Scientist: The target is a bacterial IS200/IS605 family transposase.

Target sequence: MQNYRKTPHITYDCKYHLVWLTKYRKKVMTGIIADRAREIIRGVCKENEVEIIKGHISKDHVHLIVSVPPYLSINKLAQDLKSKSSYKMLQENRELSKIFWGRHLWARGYFVATYGNITDEMIMEYIENQDEATENDDSFTVTD

Starting minibinder sequence: QFVGALGLTPEEAALMAEYLLDRLEAPPAPLSPRQRRAARKLKRFIRMSKTDPEAGARGFYAFLDAVDRRRRRQ

Structure prediction before any mutation:
């Protein structure tokens, strides 16, 4: 695969939209469960020097806009976020563990796009416009 | 990479396509011509997934690749 090229030379942090779904789009991310997911996600980002620009946890998905250091791949970050939160939350919550047979809280895959200005693809513009970022200190909200 | 999806099973690709379509069609504004084209393509892949999940998923990934190529050249 030597013909494939990496992204352009970048000496700055890169910004990304990340979206991933709960397994089967189960609507389990509510109340205390969603609050715990937010806490764990914040912790993983802090440990990796990742800034959460905006975020939202809905009942069946997580939507993050993050600024990522150039030495960390977005794939690695996504896997860390999903695996650590899944492990901790299933370990801590028996009802979640029963729903998912103690295996995986999240769908296997994820969606990613580089976060940018108005020239970004139209899909990203609509996803970004659906954020409820105006009511929170760090713009990381949860749907009740 | 500017836009993409990774590791989705065919069933998960359909669910992700539905999610993206929901976001495109959510208020407040009418879709632009480009957004309307994207919505039509997502609807097609979702319909295809009902009878042929793997073909639907291939279409969805190809759509994201096309969007990604366009973004790379800008």
């Amino acid at each position: 695969m030597q013909n494939y090229r990496k992204t352009p030379h970048i000496t700055y942090d890169c910004k990304y939209h990340l979206v991933w779904l709960t397994k089967y789009r189960k609507k389990v991310m509510t109340g205390i469960i969603a609050d715990r997911a937010r806490e764990i996600i914040r912790g993983v980002c802090k440990e990796n020097e990742v800034e959460i620009i905006k975020g939202h946890i809905s009942k069946d998905h997580v939507h993050l806009i993050v600024s990522v250091p150039p030495y960390l791949s977005i794939n690695k970050l996504a896997q860390d976020l999903k695996s650590k939160s899944s492990y901790k939350m299933l370990q801590e919550n028996r009802e979640l563990s029963k729903i998912f047979w103690g295996r995986h809280l999240w769908a296997r895959g994820y969606f990613v796009a580089t976060y940018g200005n108005i020239t970004d693809e139209m899909i990203m513009e609509y996803i970004e416009n659906q954020d409820e970022a105006t009511e929170n200190d760090d713009s990381f909200t949860v749907t009740d | 990479q500017f836009v993409g999806a990774l590791g989705l099973t065919p069933e998960e690709a359909a669910l992700m396509a539905e999610y993206l379509l929901d976001r495109l069609e959510a208020p407040p504004a009418p879709l632009s011509p480009r957004q309307r084209r994207a919505a039509r393509k997502l609807k097609r892949f979702i319909r295809m997934s009902k009878t042929d999940p793997e073909a639907g998923a291939r279409g969805f990934y190809a759509f994201l690749d096309a969007v990604d190529r366009r973004r790379r050249r800008q």

All structures and binding changes here are computational predictions, not experimental observations.

What does Leu6Ile, in the binder's strand, do?

Colleague: It is predicted to be beneficial and becomes the baseline. Ile6 keeps leucine's backbone hydrogen bond and packing with target Tyr110 and adds packing against target Val112. Binder Gly7 also gains a backbone hydrogen bond to target Arg108. Beta-branched side chains favor strands, which may help here.

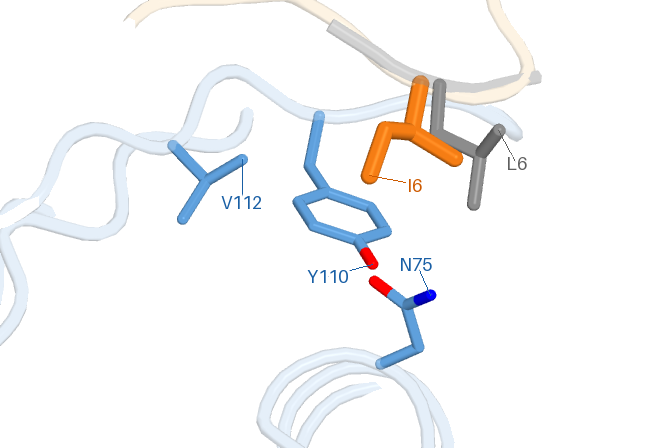
Leu6Ile is shown beside target Tyr110 and Val112, with the old side chain gray, the new one orange and target residues blue. In every panel, a dashed line is a polar contact in that particular model; the text counts only contacts that most of the models share.

Scientist: What about Tyr19Trp and Leu20Phe in helix 1, with Val67Trp in helix 3?

Colleague: That is a predicted gain, and all three carry forward. Trp19 keeps tyrosine's packing against target Val19, Leu21 and His61, adds Arg25 and Ile127, and hydrogen-bonds to His61. Phe20 trades target Ile123 for Phe111 while retaining Ile127. Where Val67 only grazes target Glu121, Trp67 lies against Asp120, Ile123 and Met124 and hydrogen-bonds to Asp120. Larger aromatics probably cover this mostly hydrophobic surface better, though their individual shares are unknown.

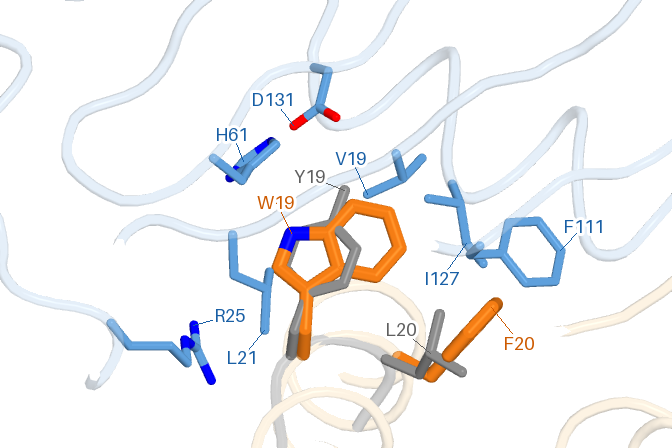
Tyr19Trp and Leu20Phe appear with target Val19, Leu21, Arg25, His61, Phe111 and Ile127.

Scientist: And Phe20Tyr, with Arg34Lys and Gln35Ile in helix 2?

Colleague: A large predicted loss, so the baseline stays. There, Phe20 touches target Phe111 and Ile127, Arg34 forms a salt bridge with target Asp120, and Gln35 rests on target Tyr126. The candidate cannot be placed reliably on the target, so its contacts are unknown. A hydroxyl among nonpolar neighbors may be costly.

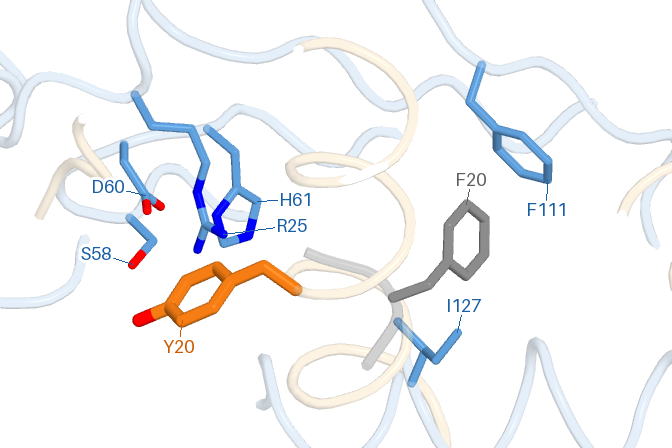
Phe20Tyr is drawn near target His61, Phe111 and Ile127.

Scientist: How do Gly4Lys in the strand, Leu31Ile in a loop and Leu64Asp in helix 3 fare?

Colleague: They are predicted to be strongly deleterious, leaving no dependable bound structure. In the baseline, Gly4 pairs with the backbone of target Val112, Leu31 touches target Tyr126, and Leu64 meets target Phe111. Burying aspartate against that ring could be unfavorable, as could crowding the strand with lysine.

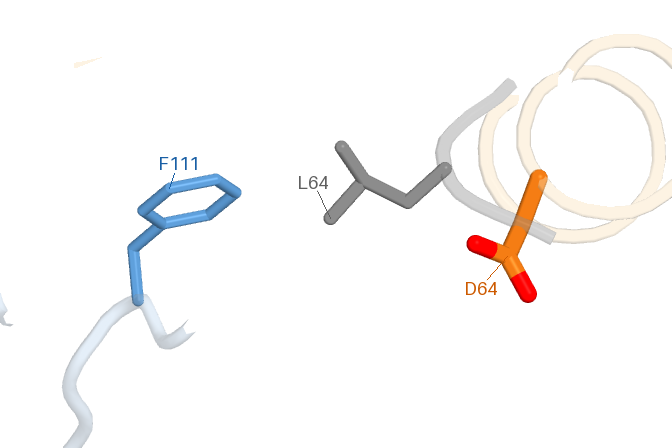
Leu64Asp is shown with target Phe111.

Scientist: What happens with Pro28Asn in a loop and Thr51Ser in helix 2?

Colleague: The pair is predicted to be beneficial and joins the baseline. Pro28 only brushes target Gln130, while Asn28 and either residue at 51 make no lasting target contact. Binder Phe2 gains packing against target Thr114, but binder Leu24, Ala26 and Leu31 lose their contacts with target Tyr126. These changes do not explain the gain.

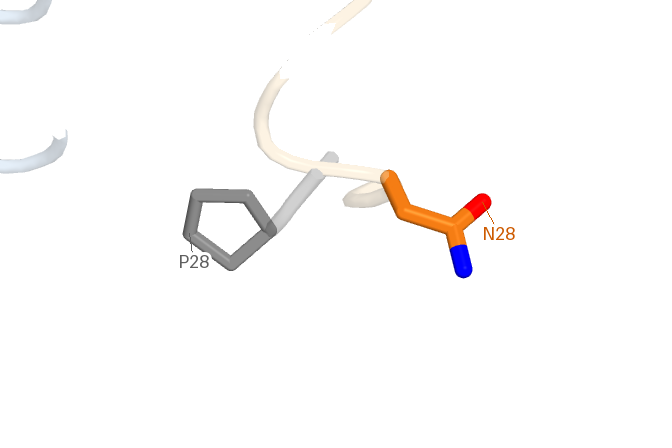
Pro28Asn is shown with no target residue close enough to draw.

Scientist: Suppose we combine Glu12Met and Arg23Ser in helix 1 with Arg71Gln in helix 3?

Colleague: The predicted loss is large, and the candidate's placement is uncertain. Baseline Glu12 forms a salt bridge with target Lys23 and hydrogen-bonds to the backbone of target Arg108 and Gly109, roles methionine cannot fill. The shorter serine and glutamine might also forfeit Arg23's side-chain hydrogen bond to target Gln130 and Arg71's to the backbone of target Thr114.

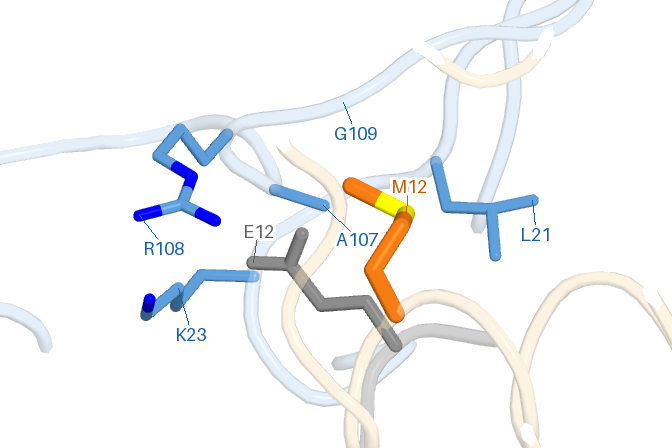
Glu12Met appears beside target Lys23, Ala107, Arg108 and Gly109.

Scientist: What about Glu18Asp in helix 1 and Phe63Met in helix 3?

Colleague: Together they are predicted to be strongly deleterious, with no reliable binding arrangement. Baseline Glu18 hardly reaches target Arg25, and Phe63 has no persistent target contact, so the interface offers little explanation. The binder's own fold might suffer.

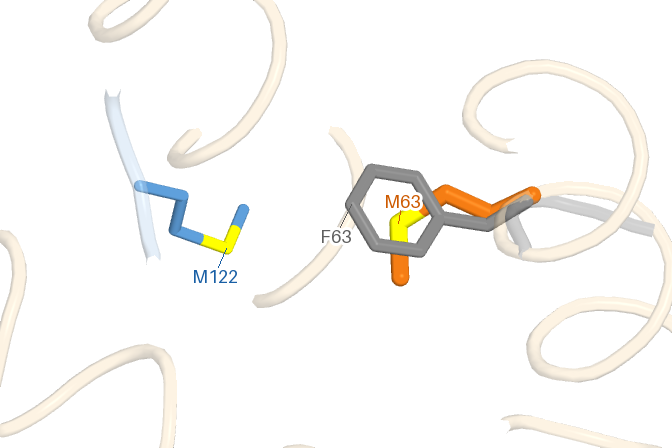
Phe63Met is drawn with target Met122.

Scientist: And Met16Ile in helix 1, with Arg71Tyr?

Colleague: This gives a large predicted loss and no trustworthy complex. Baseline Met16 nestles against target Leu21, Tyr110 and Phe111, where branched isoleucine may fit less well than a flexible chain. Tyrosine might also miss Arg71's hydrogen bond to the backbone of target Thr114.

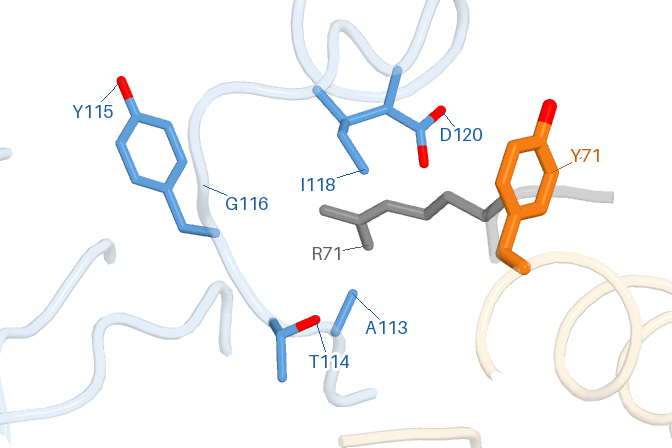
Arg71Tyr is shown near target Thr114, Tyr115, Ile118 and Asp120.

Scientist: How does Phe2Tyr, near the binder's N-terminus, do with Glu12Arg and Arg23Tyr?

Colleague: The combination is predicted to be highly deleterious, and its contacts cannot be assigned. Baseline Phe2 lies against target Tyr16, Val112 and Thr114, and Arg23 against target Tyr126. Either tyrosine could disturb that packing, while Arg12 would bring a positive charge toward target Lys23, plausibly turning attraction into repulsion.

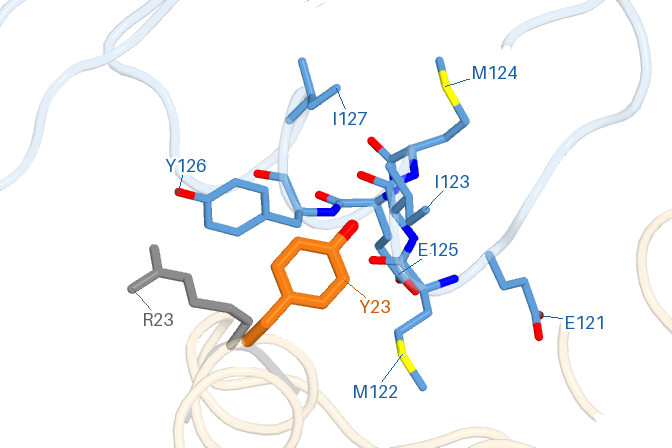
Arg23Tyr appears with target Ile123, Tyr126 and Ile127.

Scientist: What does Phe20Tyr do alone?

Colleague: It causes a large predicted loss, without a credible bound position. In the current baseline, Phe20 presses against target Phe111. Tyrosine adds only a hydroxyl, suggesting that this site lacks room or a hydrogen-bond partner for it. This mutation could suffice to explain the earlier loss alongside Arg34Lys and Gln35Ile, though that does not show those are harmless.

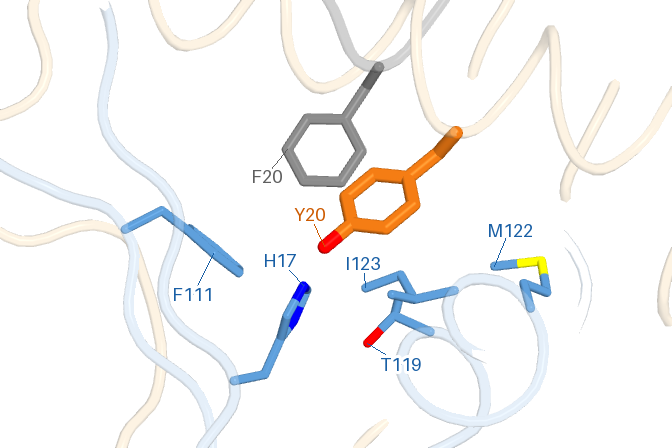
Phe20Tyr is shown among target His17, Phe111, Met122 and Ile123.

Scientist: And Val3Ala, in the strand?

Colleague: That is predicted to be deleterious, so valine stays. Val3 contacts target Phe111, whereas Ala3 touches target Ala113. Binder Trp67 also loses its packing against Phe111. New contacts from binder Ala38 to target Met122 and binder Leu64 to Phe111 apparently do not compensate, suggesting that valine's bulk helps organize this patch.

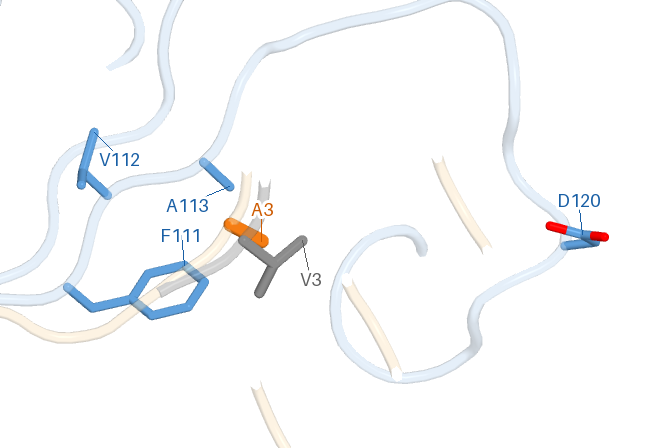
Val3Ala is drawn beside target Phe111, Val112 and Ala113.

Scientist: What if Trp19Tyr, Phe20Leu and Trp67Val restore those starting residues?

Colleague: A large loss is predicted. Tyr19 touches target His63 in place of tryptophan's Val19, Leu21, Arg25 and His61 contacts. Leu20 still reaches target Phe111, but Val67 gives up Trp67's packing against target Phe111 and Ile123. Binder Phe2 and Arg71 lose contacts too. This supports the value of the three aromatics as a group.

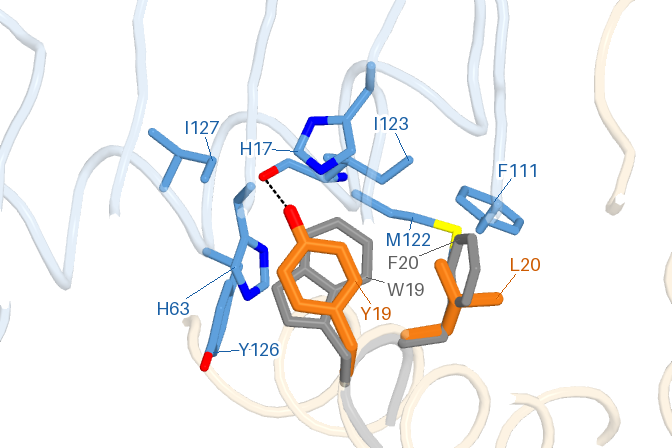
Trp19Tyr and Phe20Leu appear with target His17, His63, Phe111 and Ile123.

Scientist: How about Ile6Val, with Leu15Lys and Leu24Lys in helix 1?

Colleague: That candidate is predicted to be strongly deleterious and has no well-defined placement. Baseline Ile6 sits against target Tyr110 and Leu15 against target Tyr24 and Arg25, while Leu24 has no stable target contact. Valine may offer too little packing, and Lys15 could be repelled by that arginine.

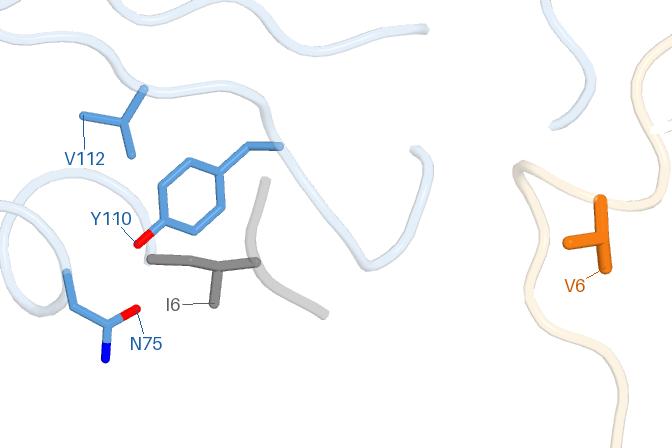
Ile6Val is shown near target Asn75, Tyr110 and Val112.

Scientist: What follows from Phe2Trp, Leu15Ala and Phe20Gly?

Colleague: A large predicted loss, with the bound geometry unresolved. Alanine and glycine remove most or all of the side chains that meet target Tyr24, Arg25 and Phe111, and glycine may loosen the helix. Whether tryptophan suits Phe2's place by target Tyr16 cannot be separated from those effects.

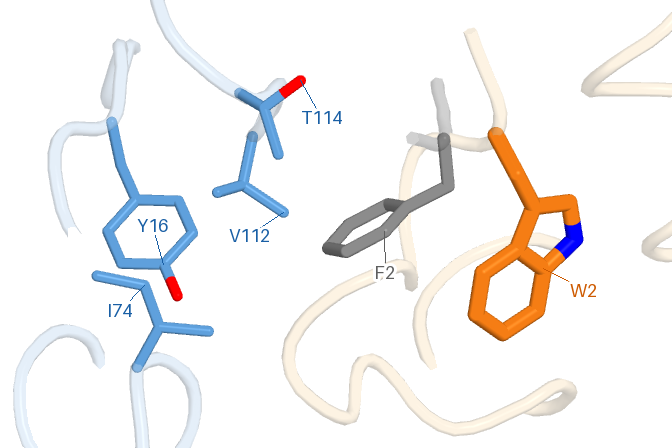
Phe2Trp is drawn with target Tyr16, Ile74, Val112 and Thr114.

Scientist: And Ile6Glu, Glu12Asp and Trp19Phe?

Colleague: They are predicted to be strongly deleterious, although many contacts survive. Glu6 still pairs with target Tyr110. Asp12 keeps the salt bridge to target Lys23 but loses the hydrogen bond to Gly109 and packing against Arg108. Phe19 preserves tryptophan's packing but lacks the ring NH to hydrogen-bond with target His61. Binder Phe2 and Gly7 also lose contacts. Shorter reach, missing hydrogen bonds and a charged strand residue may each contribute.

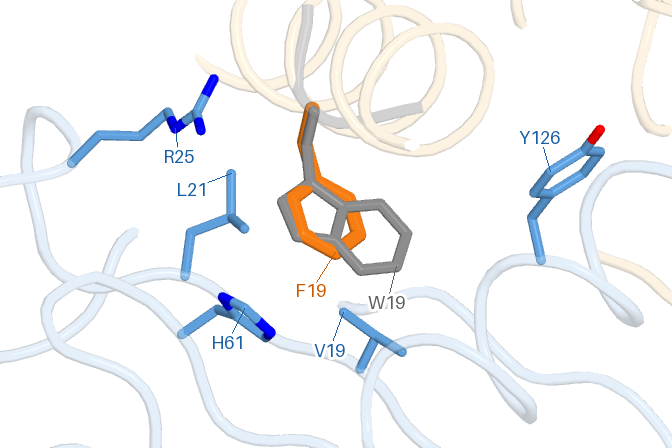
Trp19Phe appears among target Val19, Leu21, Arg25 and His61.

Scientist: What about Gly4Lys and Phe63Val, with Leu8Ala in the loop after the strand?

Colleague: The prediction is a large loss, with no convincing bound structure. Baseline Gly4 pairs with target Val112, Leu8 covers target Gly109, and Phe63 makes no consistent target contact. Lysine might crowd the strand and alanine weaken the loop's packing, but Gly4Lys never appears alone, so the cause remains open.

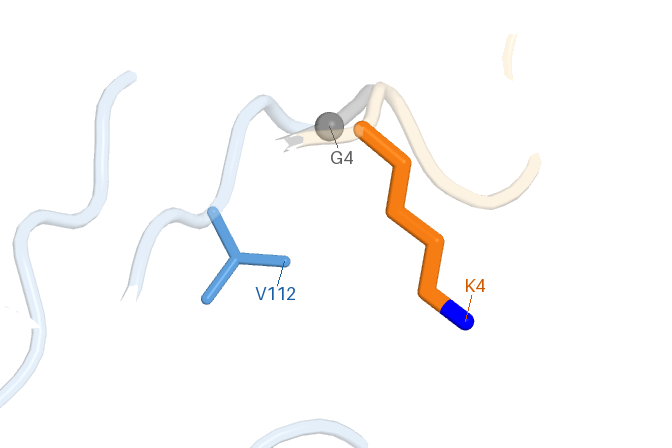
Gly4Lys is shown beside target Val112.

Scientist: Which design comes out best overall?

Colleague: The baseline carrying Leu6Ile, Tyr19Trp, Leu20Phe, Pro28Asn, Thr51Ser and Val67Trp. It shows a large predicted gain over the start, and its interface is modelled with confidence.

Final sequence: QFVGAIGLTPEEAALMAEWFLDRLEAPNAPLSPRQRRAARKLKRFIRMSKSDPEAGARGFYAFLDAWDRRRRRQ

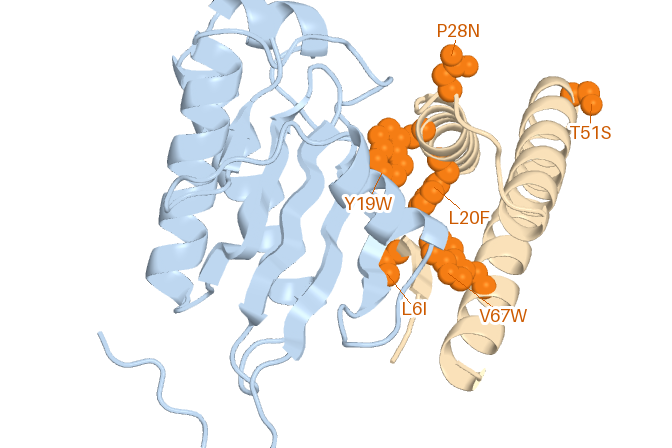
The final complex shows the target in pale blue and the binder in pale orange, with side chains that differ from the start as orange spheres.

Scientist: So what does this target want from a binder?

Colleague: The predictions favor an extended segment whose backbone at binder positions 2, 4 and 6 pairs with target Thr114, Val112 and Tyr110, supported by nonpolar side chains. Single mutations favor valine over alanine at 3 and isoleucine over leucine at 6.

In helix 1, they favor Glu12 reaching target Lys23 and the nearby loop backbone, with hydrophobic Leu15 and Met16 alongside. Binder Trp19 combines broad packing with a hydrogen bond to target His61, while binder Phe20 and Trp67 gather around target Phe111. Binder Asp22, Arg23 and Arg71 add polar links to target Arg25, Gln130 and Thr114, respectively.

The clearest thing to avoid is tyrosine at binder position 20. With less certainty, because those mutations come in groups, the predictions also disfavor charges at nonpolar contacts, lysine at 4, replacing Glu12, and shrinking the aromatics at 19, 20 and 67.